# Mutating a minibinder against a streptococcal chorismate mutase domain-containing protein

The target is a chorismate mutase domain-containing protein from Streptococcus.

Target sequence: MGLETIRQDINAVDRQLIALLEKRMVLVDQVAAYKQIHDVPVLDQEREAEVLRSVSQQIRHKAFEPAILELFKTIMAVSRRYQTEQIAVGSNDDEAY

Starting minibinder sequence: SSADEENKRFYRRVAPQIERFARRVVRRLRRAIRERDPRAERYLRAARQLLRLLEFVLRTLEELGMDMPDLRRFIRRLRREIRELERELRR

Here is the predicted structure of the unmutated complex.
Amino acid sequence: MGLETIRQDINAVDRQLIALLEKRMVLVDQVAAYKQIHDVPVLDQEREAEVLRSVSQQIRHKAFEPAILELFKTIMAVSRRYQTEQIAVGSNDDEAY
Amino acid sequence: SSADEENKRFYRRVAPQIERFARRVVRRLRRAIRERDPRAERYLRAARQLLRLLEFVLRTLEELGMDMPDLRRFIRRLRREIRELERELRR
Repeated sequence: MGLETIRQDINAVDRQLIALLEKRMVLVDQVAAYKQIHDVPVLDQEREAEVLRSVSQQIRHKAFEPAILELFKTIMAVSRRYQTEQIAVGSNDDEAY
Repeated sequence: SSADEENKRFYRRVAPQIERFARRVVRRLRRAIRERDPRAERYLRAARQLLRLLEFVLRTLEELGMDMPDLRRFIRRLRREIRELERELRR
């Protein structure tokens, strides 16, 4: 098994990961819109702690756990920033179209 | 492929959820304009965000080979309605 083969397999996994991240961002967009009309703050620390606990419980190979948890922390932080930007930028009509 | 079918299933499922939410937001926007509620600007922003999301969903479904005439029609109507409500808000 050569390095080139391993890199090809990583590329295939990354394509699936990109598709999943796009689906996740579709849901994050809906959350952002919900928060705009219900006046709900972007950060929900208790909810995010629950998500991390659920991720930890679902990880089968514990050697991967620190890396995967760090990735999920980053995903949630970027999602919060995106939500904040959507709420703030919505007054610029030229960018909306 | 199996990944394509999973993607089709997801986007087909979320499209009507977003449509229903957009209808609710537009109703709130219309009421807010009528009552001169300062939340109208926030509701307009949310409506535009949902429109952009539906446009992405439609494009993605079409790229996956789906014909979605009802969704396309909903998007056209929603876009026109948002534009008209924005004009009313600015008067």

All structures and outcomes here are computed predictions, and none has been tested experimentally.

## 1. Positions 11, 17, 45 and 48

The first variant changes binder Tyr11 to Lys, Gln17 to Met, Arg45 to Pro and Arg48 to Tyr. It scores far below the starting design, which remains the current lead.

No reliable binding arrangement emerges. In the lead, Tyr11 rests against target Lys23, and Arg45 hydrogen-bonds to the backbone of target Ile87. Proline cannot make that bond and tends to disrupt helices, making it a plausible but unproven culprit.

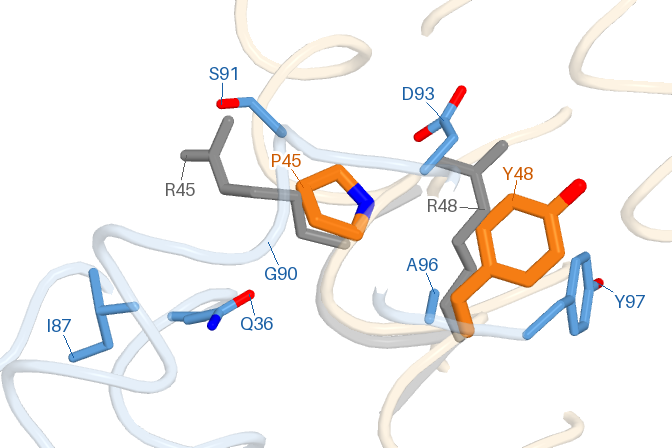
Binder Arg45 to Pro and Arg48 to Tyr are overlaid on the earlier pose near target Gln36, Ile87 and Gly90, with old side chains gray, new ones orange and target residues blue. Dashes in these pictures mark polar contacts in a single prediction; the description keeps to bonds found in a majority of the models.

## 2. Position 49

Mutating Gln49 to Ile is predicted to be advantageous, and this variant becomes the current lead.

The glutamine, on the binder's second helix, hydrogen-bonds to target Asp29 and Gln36. Isoleucine gives up these bonds and packs against target Asp29, Ala32, Ala33 and Gln86. The small alanines offer a nonpolar patch, and covering it probably outweighs polar bonds that must compete with water.

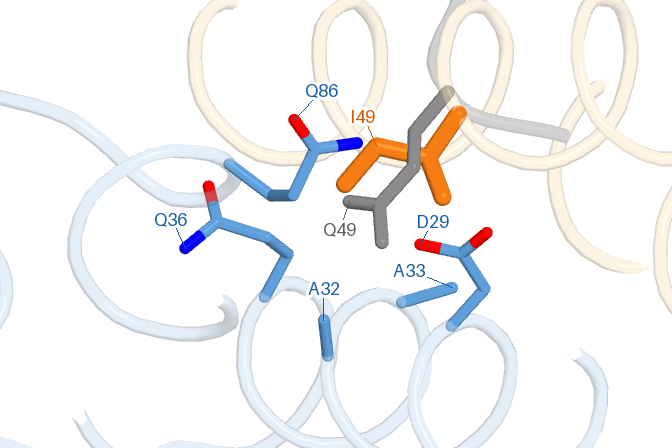
Binder Gln49 to Ile is shown with target Asp29, Ala32, Ala33, Gln36 and Gln86.

## 3. Position 17

Changing Gln17 to Lys is predicted to be tolerated, with no clear gain, so the lead is unchanged.

Neither side chain on the first helix keeps a consistent contact with the target. The added charge presumably remains in solvent.

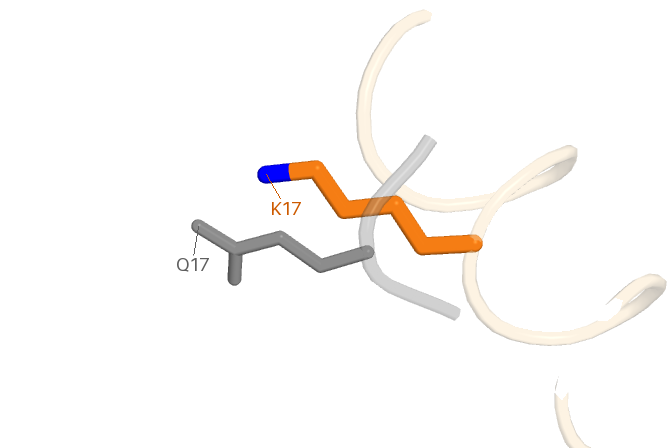
Binder Gln17 to Lys is shown with no target residue close enough to draw.

## 4. Positions 10, 11, 45 and 46

This variant combines Phe10 to Trp, Tyr11 to Leu, Arg45 to Asp and Ala46 to Leu. Predicted affinity decreases sharply, and the lead is retained.

The complex has no dependable predicted structure. In the lead, Phe10 covers target Lys23, Val26 and Leu27, Arg45 hydrogen-bonds to target Gln36, and Ala46 sits against target Ala33. Larger residues at 10 and 46 may crowd these sites, although the charge reversal at 45 or the loss of Tyr11 could also contribute.

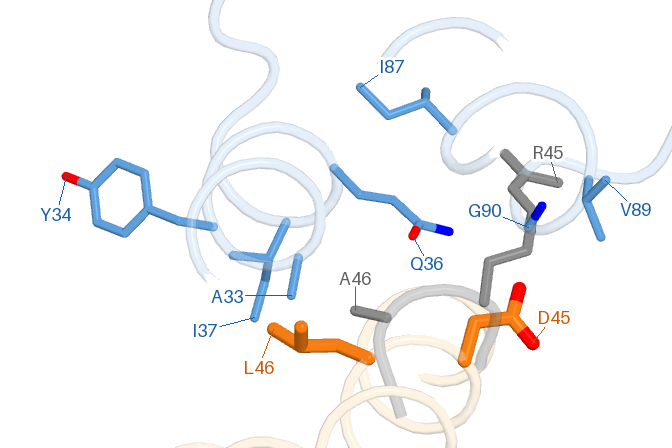
Binder Arg45 to Asp and Ala46 to Leu are shown near target Ala33, Gln36 and Ile87.

## 5. Position 50

The Leu50 to Val variant scores below the current lead and is set aside.

Leucine packs against target Ala33, which the shorter valine only grazes. Binder Ile49 also loses contact with target Ala32. Valine probably leaves the site underfilled, and it is less suited to a helix than leucine.

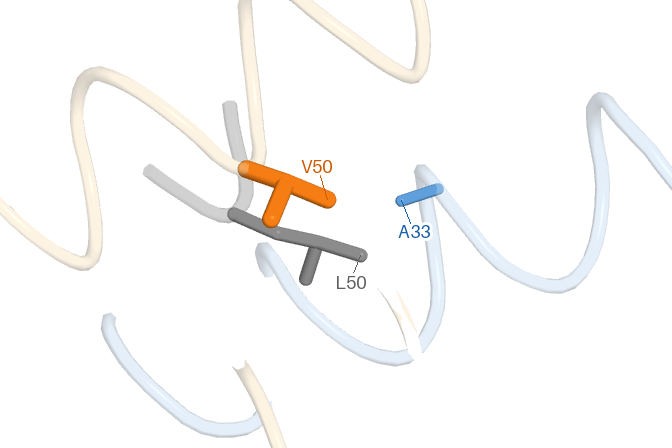
Binder Leu50 to Val is shown beside target Ala33.

## 6. Positions 53 and 56

Together, Leu53 to Arg and Phe56 to Tyr are predicted to be damaging, and neither is kept.

Arg53 adds a salt bridge to target Asp29 and a hydrogen bond to target Tyr82, while Tyr56 hydrogen-bonds to target Glu22. However, binder Ile49 loses target Ala32 and Ala33, and binder Phe10 loses target Val26. The new polar bonds may not repay the lost packing and the cost of shedding water.

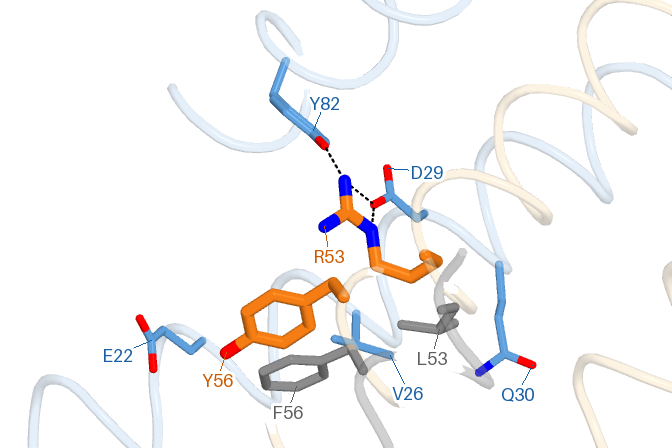
Binder Leu53 to Arg and Phe56 to Tyr are shown with target Glu22, Val26, Asp29 and Tyr82.

## 7. Positions 10, 18, 42 and 52

With Phe10 to His, Ile18 to Leu, Arg42 to Glu and Arg52 to His, the binder scores far below the lead, which stays in place.

Its position on the target is uncertain. Histidine is more polar than the phenylalanine that covers target Val26 and Leu27. Glu42 puts a negative charge where arginine forms a salt bridge with target Asp39. Either could hurt, but their effects cannot be separated from those of the other mutations.

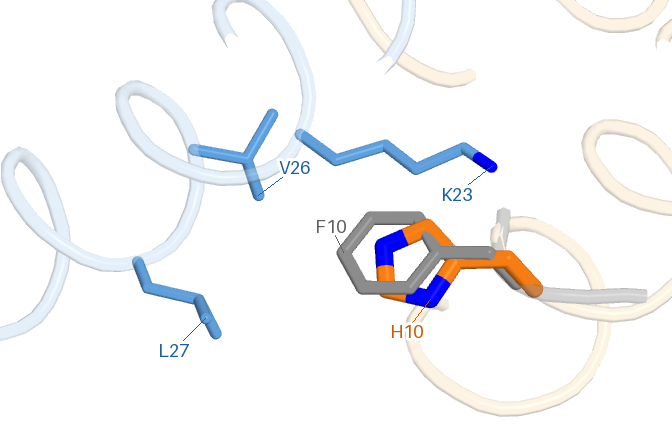
Binder Phe10 to His is overlaid on the earlier pose beside target Lys23, Val26 and Leu27.

## 8. Positions 14 and 21

Two mutations on the first helix, Val14 to Gln and Phe21 to Leu, are made together. Predicted affinity increases, and both pass into the new lead.

Val14 only brushes target Val26, whereas the longer, polar Gln14 hydrogen-bonds to target Gln30. Phe21 lies against target Ala33, Tyr34 and Ile37, while Leu21 keeps Tyr34 and picks up Gln30. Binder Arg39 also gains a salt bridge to target Asp39. A better fit around Gln30 may explain the gain, even though binder Ile49 slips off the target's alanines. Neither mutation can be credited alone.

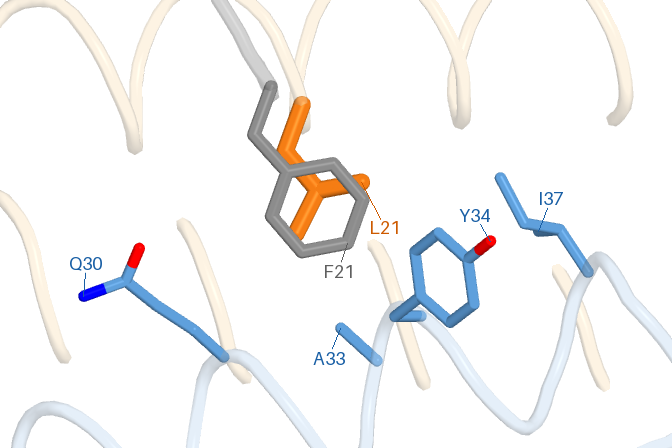
Binder Phe21 to Leu is shown with target Gln30, Ala33, Tyr34 and Ile37.

## 9. Positions 45, 50, 53 and 55

The combination of Arg45 to Trp, Leu50 to Trp, Leu53 to Phe and Glu55 to Lys is predicted to be severely damaging and is discarded.

No trustworthy complex is obtained. In the lead, Arg45 meets target Ile87, Leu50 meets target Ala33, and Leu53 meets target Val26 and Asp29. Bulky rings along this face may hold the second helix away from the target.

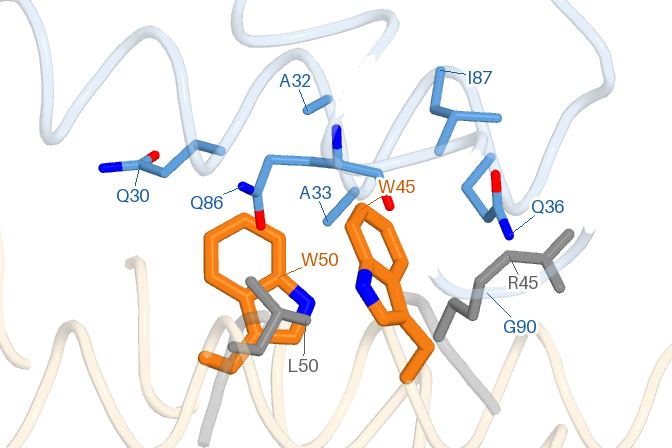
Binder Arg45 to Trp and Leu50 to Trp are shown near target Ala33, Gln36 and Ile87.

## 10. Positions 28, 42, 52 and 53

Here the mutations are Arg28 to Met, Arg42 to His, Arg52 to Leu and Leu53 to Gln. Predicted affinity decreases greatly, so the lead is unchanged.

Met28 touches target Ile37 but cannot reproduce arginine's hydrogen bond to its backbone. His42 contacts target Gly90, giving up the bond to the backbone of target Gln36 and the salt bridge to target Asp39. These arginines probably anchor the binder at the end of the target helix, and a new hydrogen bond from Gln53 to target Asp29 does not compensate.

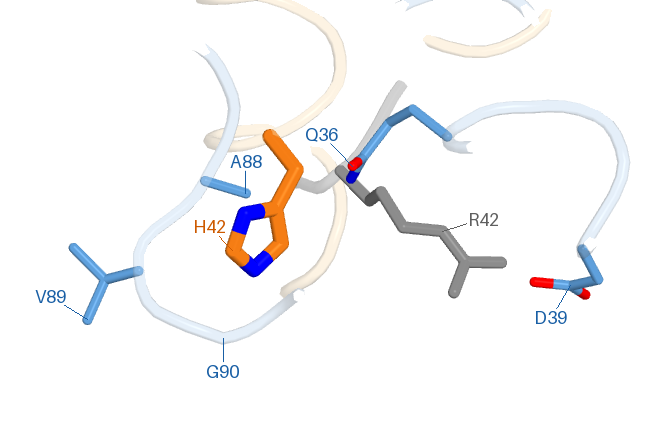
Binder Arg42 to His is shown with target Gln36, Asp39 and Gly90.

## 11. Positions 21, 49, 56 and 66

A variant carrying Leu21 to Arg, Ile49 to Arg, Phe56 to Asn and Met66 to Glu scores far below the lead and is dropped.

Arg21 hydrogen-bonds to target Gln30, and Arg49 forms a salt bridge with target Asp29. Yet Asn56 loses phenylalanine's packing against target Glu22 and Val26, the binder shifts, and its Arg28 loses the bond to the backbone of target Ile37. Loop position 66 stays clear of the target. Replacing nonpolar interface residues with polar ones seems to unseat the binder.

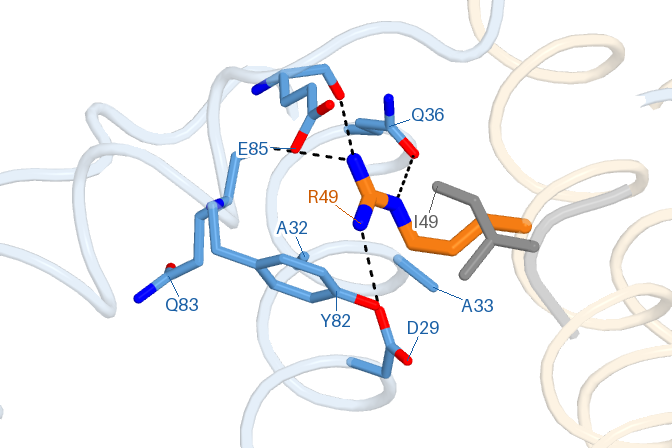
Binder Ile49 to Arg is shown with target Asp29, Ala32, Ala33 and Gln36.

## 12. Positions 1, 7, 21 and 56

Ser1 to Glu and Asn7 to Glu accompany Leu21 to Arg and Phe56 to Asn. The set is predicted to be damaging, and the lead is retained.

Glu1 makes no lasting contact, and Glu7 loses asparagine's hydrogen bond to target Lys23 despite its complementary charge. Neither Arg21 nor Asn56 engages the target steadily. The binder again shifts, losing its salt bridges to target Asp39, which suggests that nonpolar residues at 21, 56 or both help to position it.

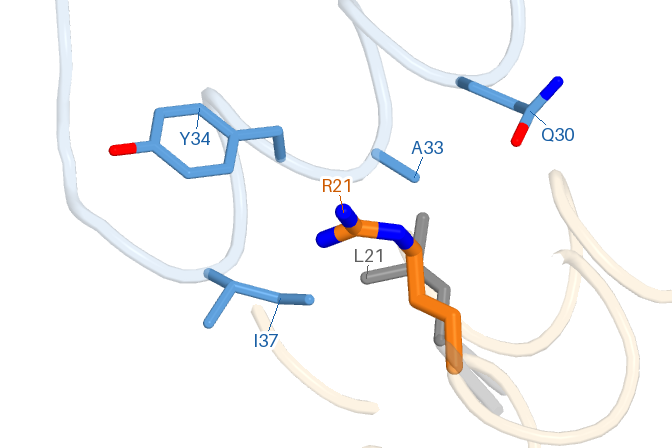
Binder Leu21 to Arg is shown with target Gln30, Ala33, Tyr34 and Ile37.

## 13. Positions 14, 29, 39 and 56

Predicted affinity decreases when the binder carries Gln14 to Ile, Leu29 to Phe, Arg39 to Glu and Phe56 to Asn. None is carried forward.

Ile14 trades the hydrogen bond to target Gln30 for packing against target Val26, Leu27 and Gln30, while binder Leu21 loses its contacts. Glu39 forfeits the salt bridge to target Asp39, and Phe29 makes no steady contact. Asn56 again fails to engage, a recurring loss that points to the value of the ring without isolating it.

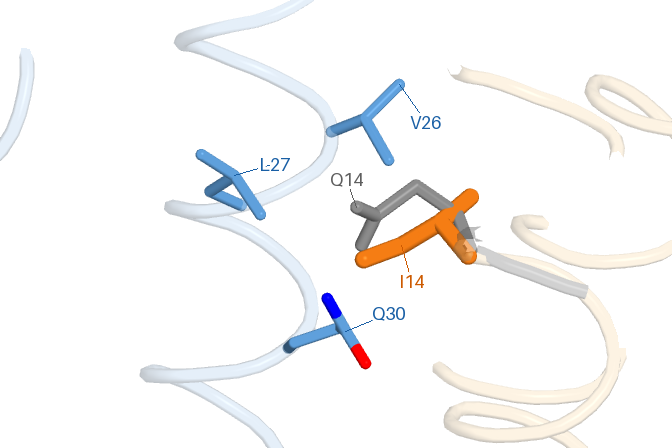
Binder Gln14 to Ile is shown with target Val26, Leu27 and Gln30.

## 14. Position 67

The Asp67 to Asn variant scores level with the current lead and does not replace it.

This loop position has no persistent target contact with either residue, so removing its charge probably matters little to the interface.

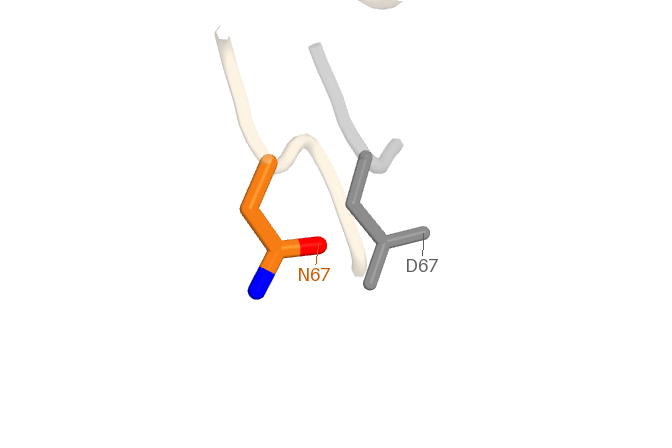
Binder Asp67 to Asn is shown with no target residue within drawing range.

## 15. Position 7

Asn7 to Thr is predicted to be tolerated but brings no clear benefit, leaving the lead as it is.

Threonine preserves the hydrogen bond to target Lys23 and adds packing against it. Binder Tyr11 takes over contact with target Val26 from Phe10. Either small polar residue appears able to serve the lysine.

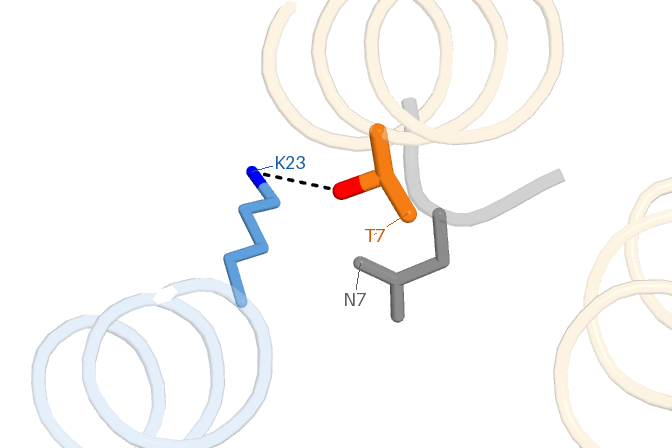
Binder Asn7 to Thr is shown beside target Lys23.

## 16. Positions 7, 10, 18 and 24

Combining Asn7 to Asp, Phe10 to Leu, Ile18 to Val and Arg24 to Leu is predicted to be highly damaging, and the lead stands.

Asp7 forms a salt bridge with target Lys23, and Val18 and Leu24 keep their contacts with target Gln30 and Ile37, respectively. Leu10, however, no longer reaches target Val26 or Leu27. Binder Tyr11 loses Lys23, and the bond from binder Gln14 to Gln30 disappears. The smaller side chains may loosen the first helix more than a salt bridge can offset.

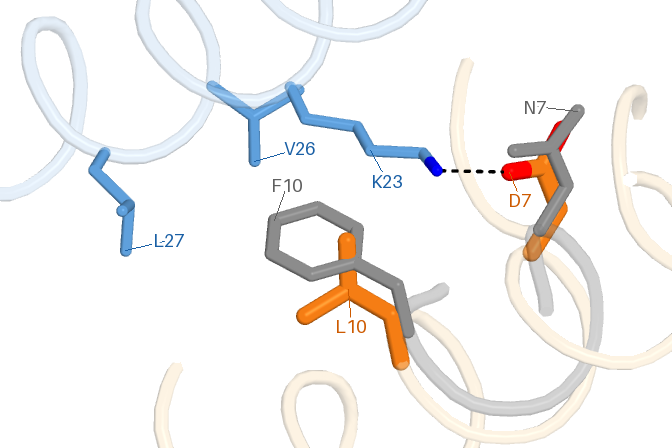
Binder Phe10 to Leu and Asn7 to Asp are shown with target Lys23, Val26 and Leu27.

## 17. Positions 7, 24, 53 and 83

This variant brings together Asn7 to Thr, Arg24 to Glu, Leu53 to Ala and Arg83 to Glu. It scores above the current lead and replaces it.

Glu24 still touches target Ile37, and Glu83, on the third helix, has no steady target contact. Ala53 keeps target Asp29 but releases Val26. Binder Tyr11 now packs against Val26 and hydrogen-bonds to the backbone of target Lys23, while binder Arg28 adds packing against Ile37. Since Thr7 alone is neutral, the gain probably involves the other mutations. The small alanine may let the helices settle better, but its effect is not isolated.

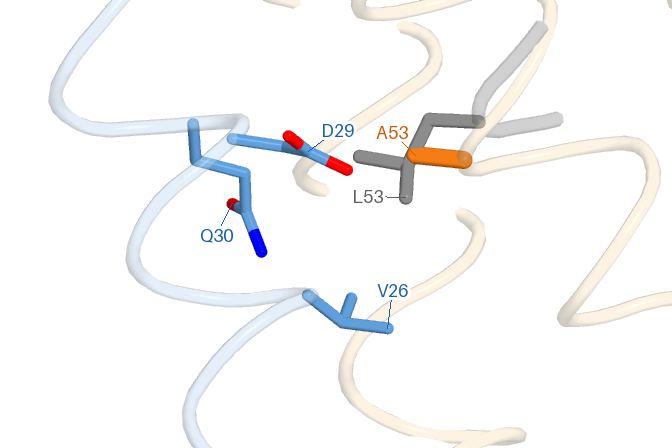
Binder Leu53 to Ala is shown with target Val26, Asp29 and Gln30.

## 18. Position 50

Mutating Leu50 to Phe decreases predicted affinity substantially, so leucine is kept.

Leucine contacts target Gln30 and Ala33, but phenylalanine retains only Ala33. Along the same helix, binder Arg42 and Ala46 lose interactions with target Gln36, and Ala53 loses target Asp29. The ring probably wedges the helix away. Taken with the valine result, this suggests a narrow size preference at position 50.

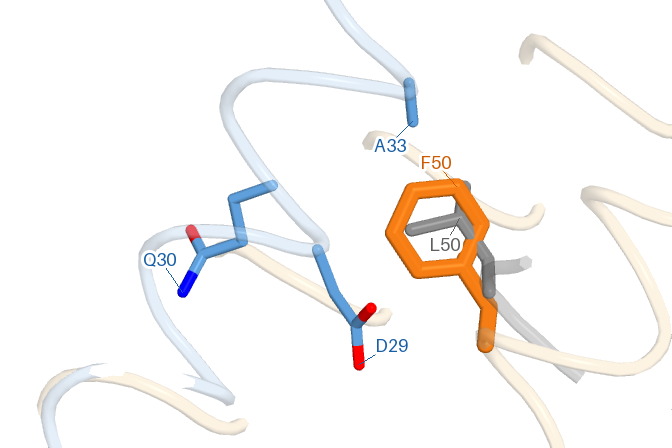
Binder Leu50 to Phe is shown with target Asp29, Gln30 and Ala33.

## The final design

The best design is variant 17, which scores far above the starting binder and has a confidently predicted interface. It carries Gln49 to Ile, Val14 to Gln, Phe21 to Leu, Asn7 to Thr, Arg24 to Glu, Leu53 to Ala and Arg83 to Glu.

Final sequence: SSADEETKRFYRRQAPQIERLAREVVRRLRRAIRERDPRAERYLRAARILLRALEFVLRTLEELGMDMPDLRRFIRRLRREIEELERELRR

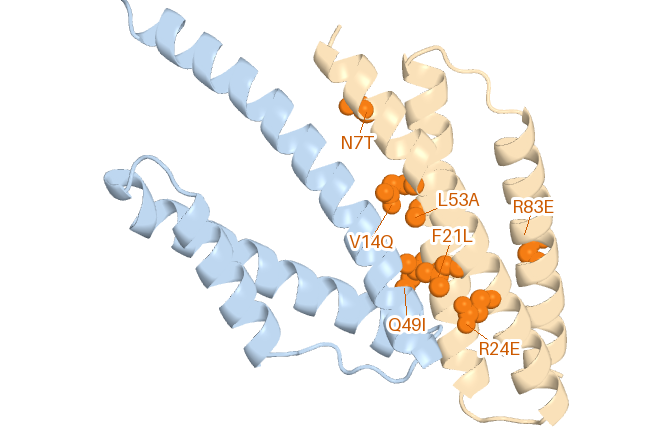
The final complex shows the target in pale blue and the binder in pale orange, with side chains that differ from the start as orange spheres.

## What the target asks of a binder

The predictions favor two binder helices fitted closely along the target helix from Glu22 to Ile37. The firmest evidence comes from single mutations, which favor isoleucine over glutamine at binder position 49, near target Asp29, and leucine over valine or phenylalanine at 50, against target Ala33.

The remaining preferences rest mostly on combined mutations. They point to aromatic residues at binder positions 10, 11 and 56, covering target Glu22, Lys23, Val26 and Leu27, and a small polar residue at 7 for target Lys23. Binder Gln14 supplies a hydrogen bond to target Gln30, with aliphatic residues at 18 and 21 packing alongside. Arginines at binder positions 28 and 42 reach the backbone of target Ile37 and Gln36, and Arg42 also pairs with target Asp39. Alanine suits positions 46 and 53.

The predictions disfavor bulky additions on the contact face of the second helix, acidic residues facing target Asp39, and new polar bonds gained at the expense of nonpolar packing. The mutations tried at binder positions 17 and 67, which lack steady target contacts, make little predicted difference.